# Redesigning a minibinder against a MarR family regulator

Our target was a MarR family transcriptional regulator from Streptomycetaceae: MSSVTETALTARWVAVTRACAQINQAAERVLSERHGLCASAFEIMDVMARADGWIRAGELSSRASRSQPQVSRLLAQMVGAGYAERKPCSSDRRGFDVRLTPSGRELFSRSVDTMEAVLQEVAESSPEVRDVMGLTVTRE

We began with this 88-residue minibinder: PSRREKAKEILEELAESDNEDAAEWAEEYLEAFEEVEENEKSGKSGPFSFNWSQLIDFIEIFLYDSDYKENFSDEFLEKLEEVVELLQ

Predicted complex (target, then binder):
Amino acid sequence: MSSVTETALTARWVAVTRACAQINQAAERVLSERHGLCASAFEIMDVMARADGWIRAGELSSRASRSQPQVSRLLAQMVGAGYAERKPCSSDRRGFDVRLTPSGRELFSRSVDTMEAVLQEVAESSPEVRDVMGLTVTRE
Amino acid sequence: PSRREKAKEILEELAESDNEDAAEWAEEYLEAFEEVEENEKSGKSGPFSFNWSQLIDFIEIFLYDSDYKENFSDEFLEKLEEVVELLQ
């Protein structure tokens, strides 16, 4: 690896960063316009959906790439909007378990469809995104 | 100064705390406070629009969740309780 040319590793890092920025910009725009969601909210919903039931709020913070205050804020917004619910942990009276409500799961499902469409569109227009994601040329 | 102005001043003071974790939480509350102010001025609403009731809930979750507050001083907790009272 130390024999890599002056452009190899740094150039790859820059390419990955550019591809991520392209994806994030497109995702943030479309999620916001269609669903009123920021990408952070989508990420938190994804973690909750995959947990198959209740998840500890503290564990949610550790699985997401977000700080505890940021996750707490997003949870408060989701609970207030009826997309998530919380209950005291049964095991020790500390903290909360959280999960998506049926409304939250439905919103998340629509958001996944949106994200897949956005990713396909960005991948069609960006060889860098295709390379980073390991995608091939789209079909009909 | 109004109750909301007093509450904001408390959050600003806490955001300057030497305790980095306390400052991080206070900064998030202050950003949420400013979002609510902006939403109120602009008339913005929507499923994820933050309002005063949700800001109160956001802070109260911290105050009543022992996992969050366990490592924070009584003074910090008392200041947050004062913020909640002022926002009521």

The site centered on the target helix running from Q68 to A81, with the strand residues R86 and F96 nearby. The binder met it with its second and third helices and the loop between them. Plausible as they may seem, all the structures and binding effects here were computed, not measured.

## 1. Positions 25, 32 and 48

We changed W to V at position 25, A to R at 32 and F to M at 48. Predicted binding was severely impaired.

No reliable complex emerged. In the parent sequence, the best design so far, W25 covered target Q68, P69 and S72, while F48 nestled against target L37, Q77, M78 and Y83. Losing both rings probably cost nonpolar contact, and the new arginine may have repelled target R73.

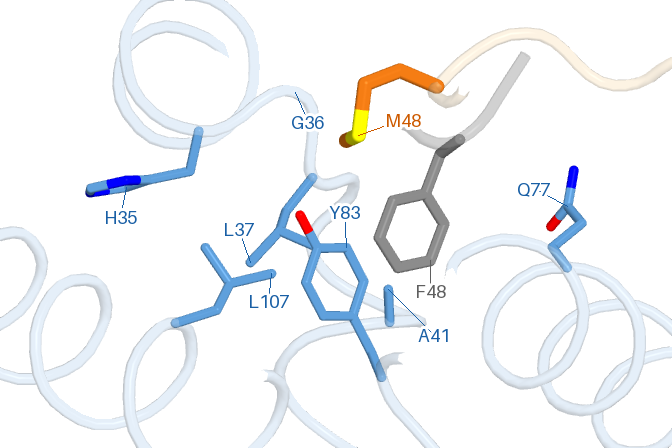
F to M at 48, overlaid on the earlier pose near target L37, Q77 and Y83, with the old side chain gray, the new one orange and the target blue. The close-ups each come from a single predicted structure, whose polar contacts are dashed; some don't hold up in repeat predictions, and the text doesn't count them.

## 2. Positions 28, 67 and 70

With E to D at position 28, D to Y at 67 and E to G at 70, recognition of the target was expected to deteriorate sharply.

Again the binder could not be placed with confidence. Its E28 had paired with target R73, and its D67 with target R56. Aspartate keeps glutamate's charge but shortens its reach, while tyrosine cannot form a salt bridge. Position 70 had no lasting contact, though glycine might have loosened its helix.

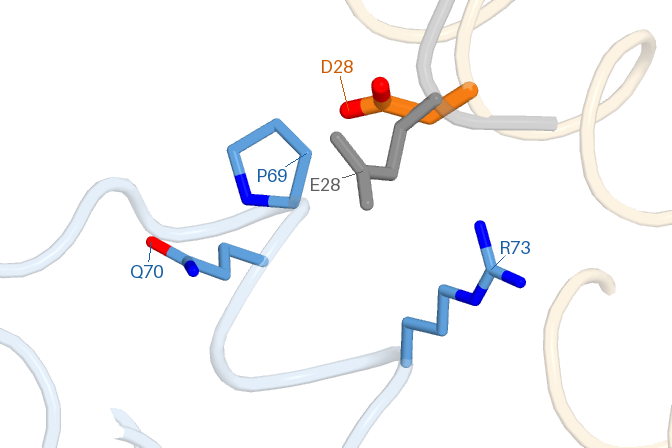
E to D at 28, with target P69, Q70 and R73.

## 3. Positions 24, 28 and 32

The design carrying E to D at position 24, E to T at 28 and A to D at 32 was predicted to engage the target far less strongly than the parent sequence.

Its placement was also uncertain. Both glutamates had rested on target P69, and threonine removed the charge with which E28 held target R73. An acid at 32, close to that arginine, apparently could not compensate.

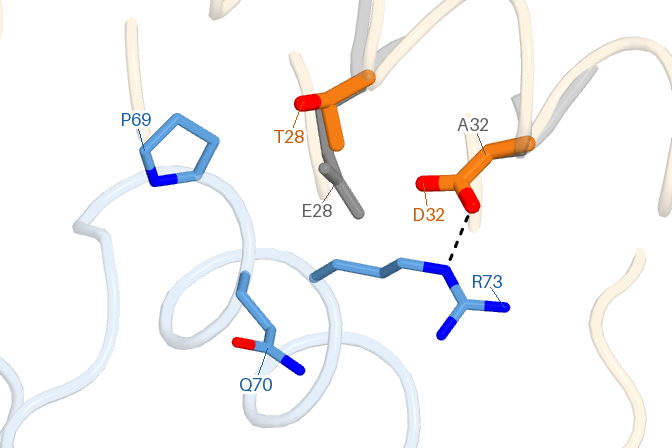
E to T at 28 and A to D at 32, with target P69, Q70 and R73.

## 4. Positions 24, 28 and 65

Changing E to S at position 24, E to H at 28 and D to P at 65 rendered the binder much less potent in the model.

Binder S24 left target P69, and P65 left target G95. H28 kept target P69 but lost Q70 and R73. The binder's E31 and D67 also lost their salt bridges, and new contacts, including one from binder E60 to target R86, seemingly fell short of replacing them.

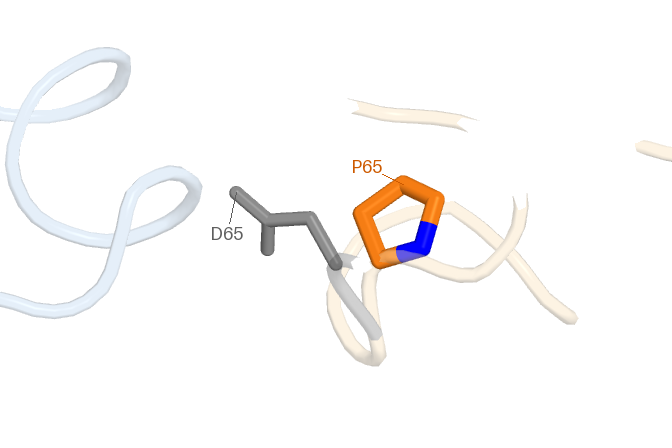
D to P at 65, with the old binder overlaid on the new pose and no target residue near enough to draw.

## 5. Positions 50, 54 and 64

After F to M at position 50, Q to D at 54 and Y to E at 64, predicted binding moved upward.

The contacts did not readily explain why. In the loop, F50 had touched target R73, A76 and Q77, whereas M50 kept only Q77. On helix 3, D54 grazed target A76 and G80, and E64 brushed target F96. The added negative charge may have suited this arginine-rich surface. All three mutations entered the parent sequence.

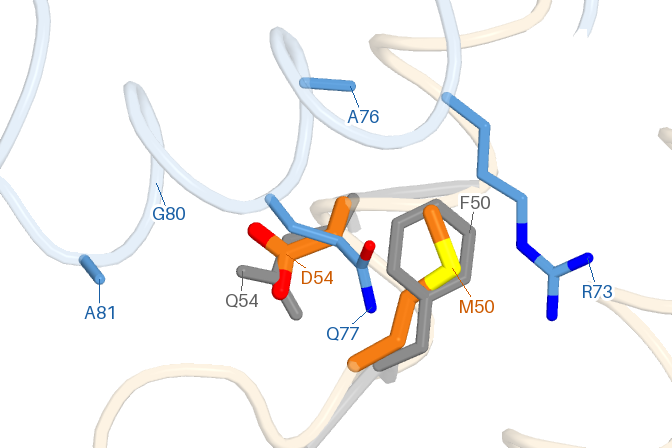
F to M at 50 and Q to D at 54, with target R73, A76, Q77 and G80.

## 6. Positions 25 and 61

We next assessed W to Y at position 25 with I to M at 61. This design was predicted to bind less strongly than the parent sequence.

Binder Y25 gained a hydrogen bond to target Q68 but lost S72, perhaps because its ring is smaller. M61 stayed against target R86 and exchanged F96 for A76. Either mutation could have been responsible, and neither was kept.

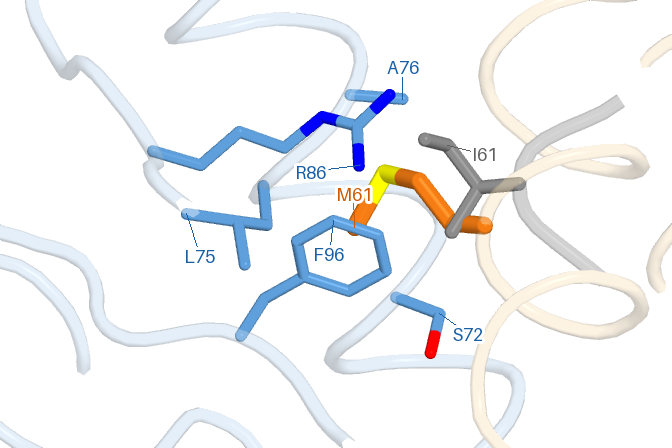
I to M at 61, with target A76, R86 and F96.

## 7. Positions 32, 35 and 50

Under A to V at position 32, E to R at 35 and M to L at 50, computed binding was badly impaired.

Binder V32 still touched target R73, and L50 still touched target Q77. But R35 put a positive charge beside target R73, where E35 had formed a salt bridge, and binder E31 lost its bridge too. Repulsion was the likeliest explanation.

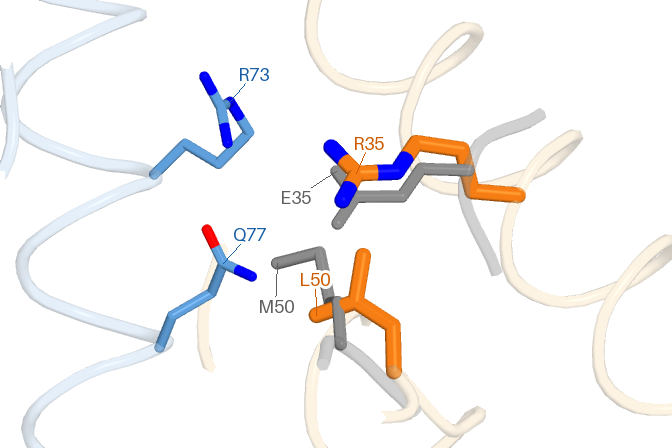
E to R at 35 and M to L at 50, with target R73 and Q77.

## 8. Positions 32, 54 and 61

With A to K at position 32, D to S at 54 and I to A at 61, predicted recognition deteriorated steeply.

The model found no dependable arrangement. Lysine introduced positive charge where A32 had touched target R73, and alanine removed most of the side chain that had lain against target R86 and F96. Both were plausible liabilities, while D54 had made only glancing contact.

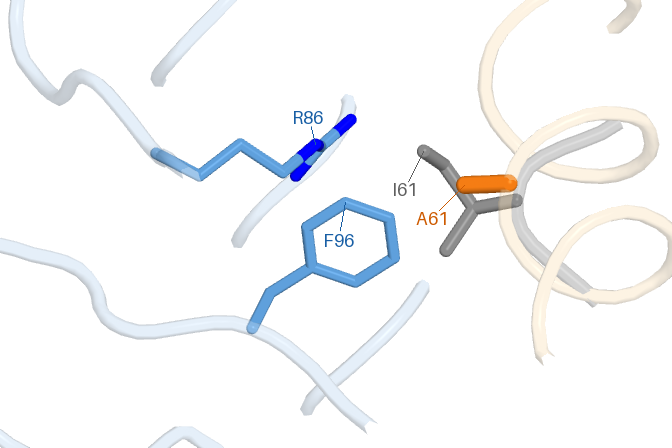
I to A at 61, overlaid on the earlier pose beside target R86 and F96.

## 9. Positions 24, 64 and 67

The design with E to D at position 24, E to D at 64 and D to E at 67 engaged the modelled target about as strongly as the parent sequence.

Every charge was conserved. The shorter D24 and D64 drew back from target P69 and F96, respectively, while E67 traded contact with target R94 for a salt bridge to R56. These positions appeared tolerant of acid length. The parent sequence stayed.

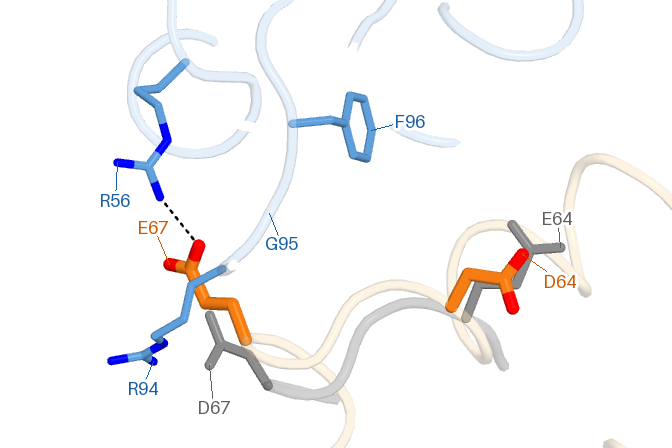
D to E at 67 and E to D at 64, with target R56, R94 and F96.

## 10. Positions 25, 31 and 36

Changing W to Y at position 25, E to A at 31 and V to A at 36 lowered the binder's predicted potency.

Tyrosine again missed target S72. Alanine at 31 gave up the salt bridge to target R73, and binder A32 lost touch with that arginine, although M50 picked it up. Position 36 had no lasting contact either way. Thinner coverage from helix 2 probably mattered.

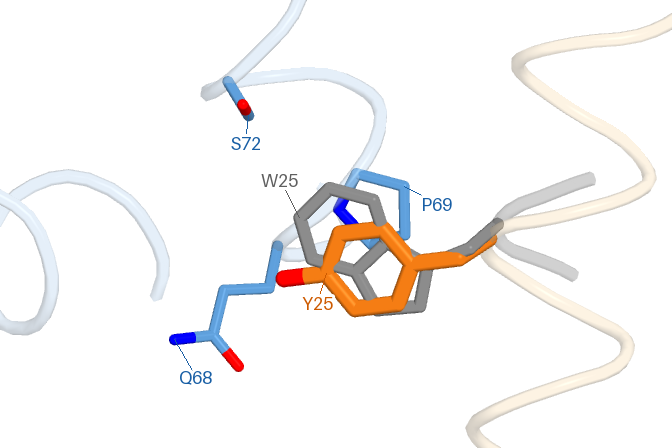
W to Y at 25, with target Q68, P69 and S72.

## 11. Positions 24, 25 and 57

After E to A at position 24, W to Y at 25 and D to L at 57, computed binding moved downward.

On helix 3, L57 found new nonpolar contact with target A76 and V79. On helix 2, however, A24 left target P69, Y25 hydrogen-bonded to target Q68 but missed S72, and contacts from binder E28, E31 and A32 to target R73 were lost. Those losses may have masked a useful leucine.

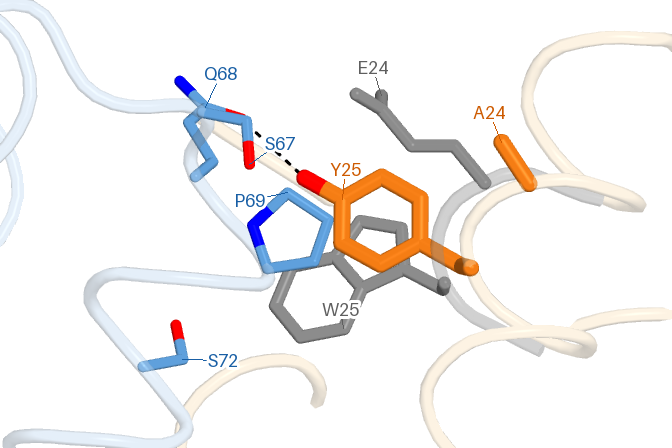
W to Y at 25 and E to A at 24, with target Q68, P69 and S72.

## 12. Positions 24, 32 and 48

We then tested E to W at position 24, A to S at 32 and F to L at 48. The design was expected to bind far less strongly than the parent sequence.

No trustworthy pose was available to inspect. Leucine may have underfilled the space among target L37, M78 and Y83, as methionine might have earlier. Yet the bulky W24 near target P69, or the polar S32 near target R73, could also have contributed.

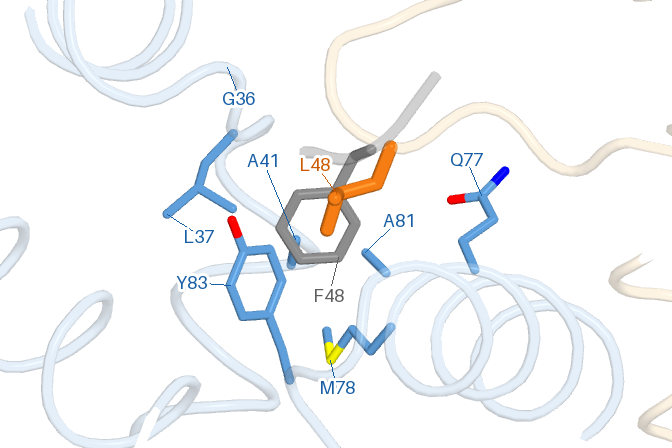
F to L at 48, with target L37, Q77, M78 and Y83.

## 13. Positions 61, 68 and 70

Under I to M at position 61, Y to N at 68 and E to D at 70, predicted binding improved.

Binder D70 formed a salt bridge with target R94, which the longer glutamate had only skimmed. N68 gave up a faint contact with target Q68, and M61 again lay on target A76 and R86. The bridge was an appealing explanation, and methionine's presence here cast more suspicion on Y25 in design 6. All three mutations were carried forward.

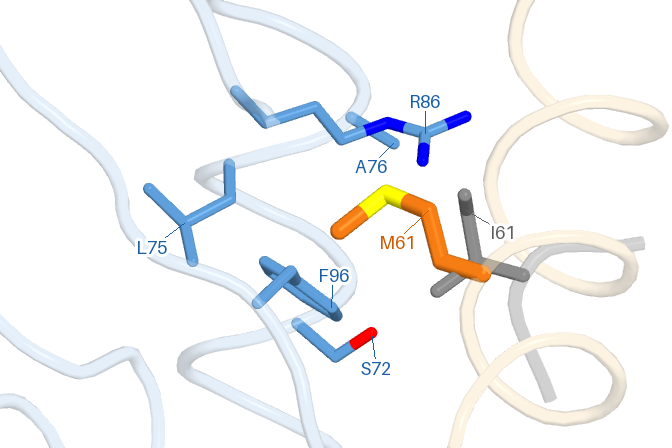
I to M at 61, with target A76, R86 and F96.

## 14. Positions 32, 50 and 70

With A to E at position 32, M to E at 50 and D to Y at 70, recognition was predicted to deteriorate.

Both new glutamates formed salt bridges with target R73, and E50 hydrogen-bonded to target Q77. However, Y70 merely leaned on target R94, without the charge pairing. Binder F48 also lost its packing and backbone hydrogen bond to target Q77, and F58 lost target A76. Extra acids around R73 apparently did not repay these costs.

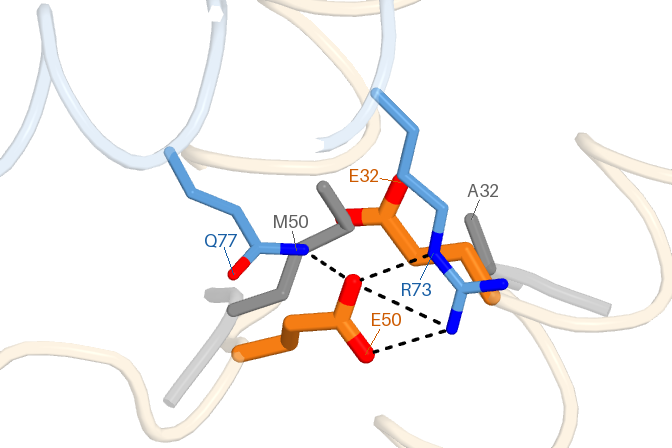
M to E at 50 and A to E at 32, with target R73 and Q77.

## 15. Positions 47 and 58

The design with P to L at position 47 and F to Y at 58 engaged the target less strongly than the parent sequence in the model.

Binder Y58 kept its contacts with target S72, R73 and A76, adding a hydrogen bond to the backbone of P69. L47 still touched target Y83, but binder F48 no longer did, and E28 lost its packing against target R73. The added hydroxyl, or a loop freed from proline's constraint, may have unsettled these neighbors.

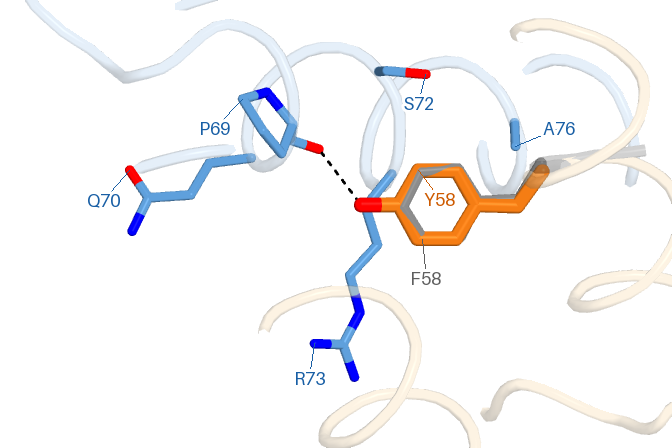
F to Y at 58, with target P69, S72, R73 and A76.

## 16. Positions 28 and 50

Changing E to S at position 28 and M to Q at 50 rendered the binder less potent, according to the prediction.

The short, neutral serine only grazed target P69 and R73, and the salt bridge disappeared. Binder Q50 kept target Q77 and hydrogen-bonded to R73, probably a poor substitute for a charge pair. Binder F58 also lost target A76.

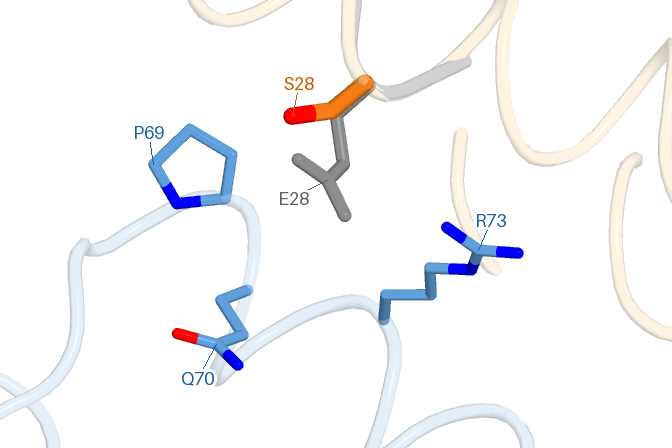
E to S at 28, with target P69, Q70 and R73.

## 17. Positions 57 and 66

After D to L at position 57 and S to G at 66, modelled binding moved upward.

Aspartate had scarcely reached target A76, whereas leucine settled on A76 and V79, a natural match for their nonpolar side chains. S66 had only brushed target R94 and G95. Now binder G66 and D67 both made backbone hydrogen bonds with the backbone of R94, perhaps helped by glycine's flexibility. Binder F48 gained target L107 while losing its packing on Q77. Both mutations were kept, though their contributions could not be separated.

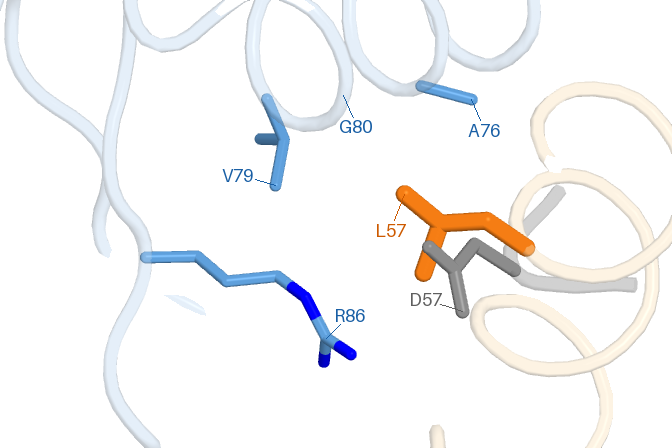
D to L at 57, with target A76, V79, G80 and R86.

## What this target wants

Design 17, which combined its own mutations with those of designs 5 and 13, was the best overall. Its interface was confidently modelled, and its predicted binding was far better than at the start: PSRREKAKEILEELAESDNEDAAEWAEEYLEAFEEVEENEKSGKSGPFSMNWSDLILFIEMFLEDGDNKDNFSDEFLEKLEEVVELLQ

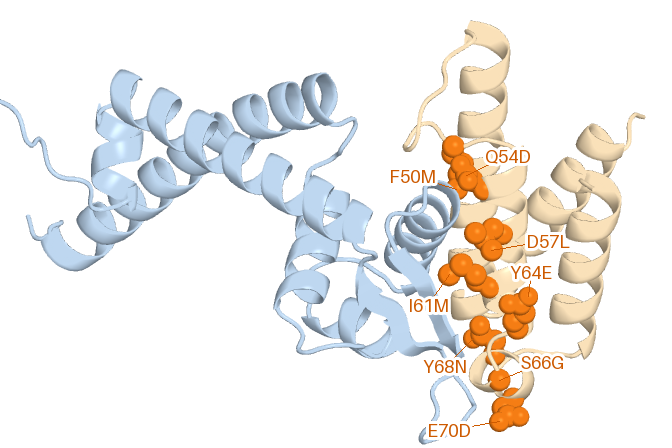
The final complex, with the target pale blue, the binder pale orange and side chains that differ from the start as orange spheres.

Because mutations always came in groups, each preference is an inference. On binder helix 2, the predictions favored glutamates at 28, 31 and 35 around target R73, a small alanine at 32, and tryptophan at 25 across target Q68, P69 and S72.

In the loop and helix 3, they favored nonpolar side chains: F48 among target L37, M78, Y83 and L107, M50 on target Q77, and L57, F58 and M61 around target A76. Further along, they favored acids at 64, 67 and 70 facing target R86 and R94, with glycine at 66 where the backbones met.

They argued against placing positive charge near target R73, replacing binder E28, shrinking the rings at 25 and 48, or cutting 61 down to alanine. Added polar contacts did not bring better predicted binding when the established packing and salt bridges gave way around them.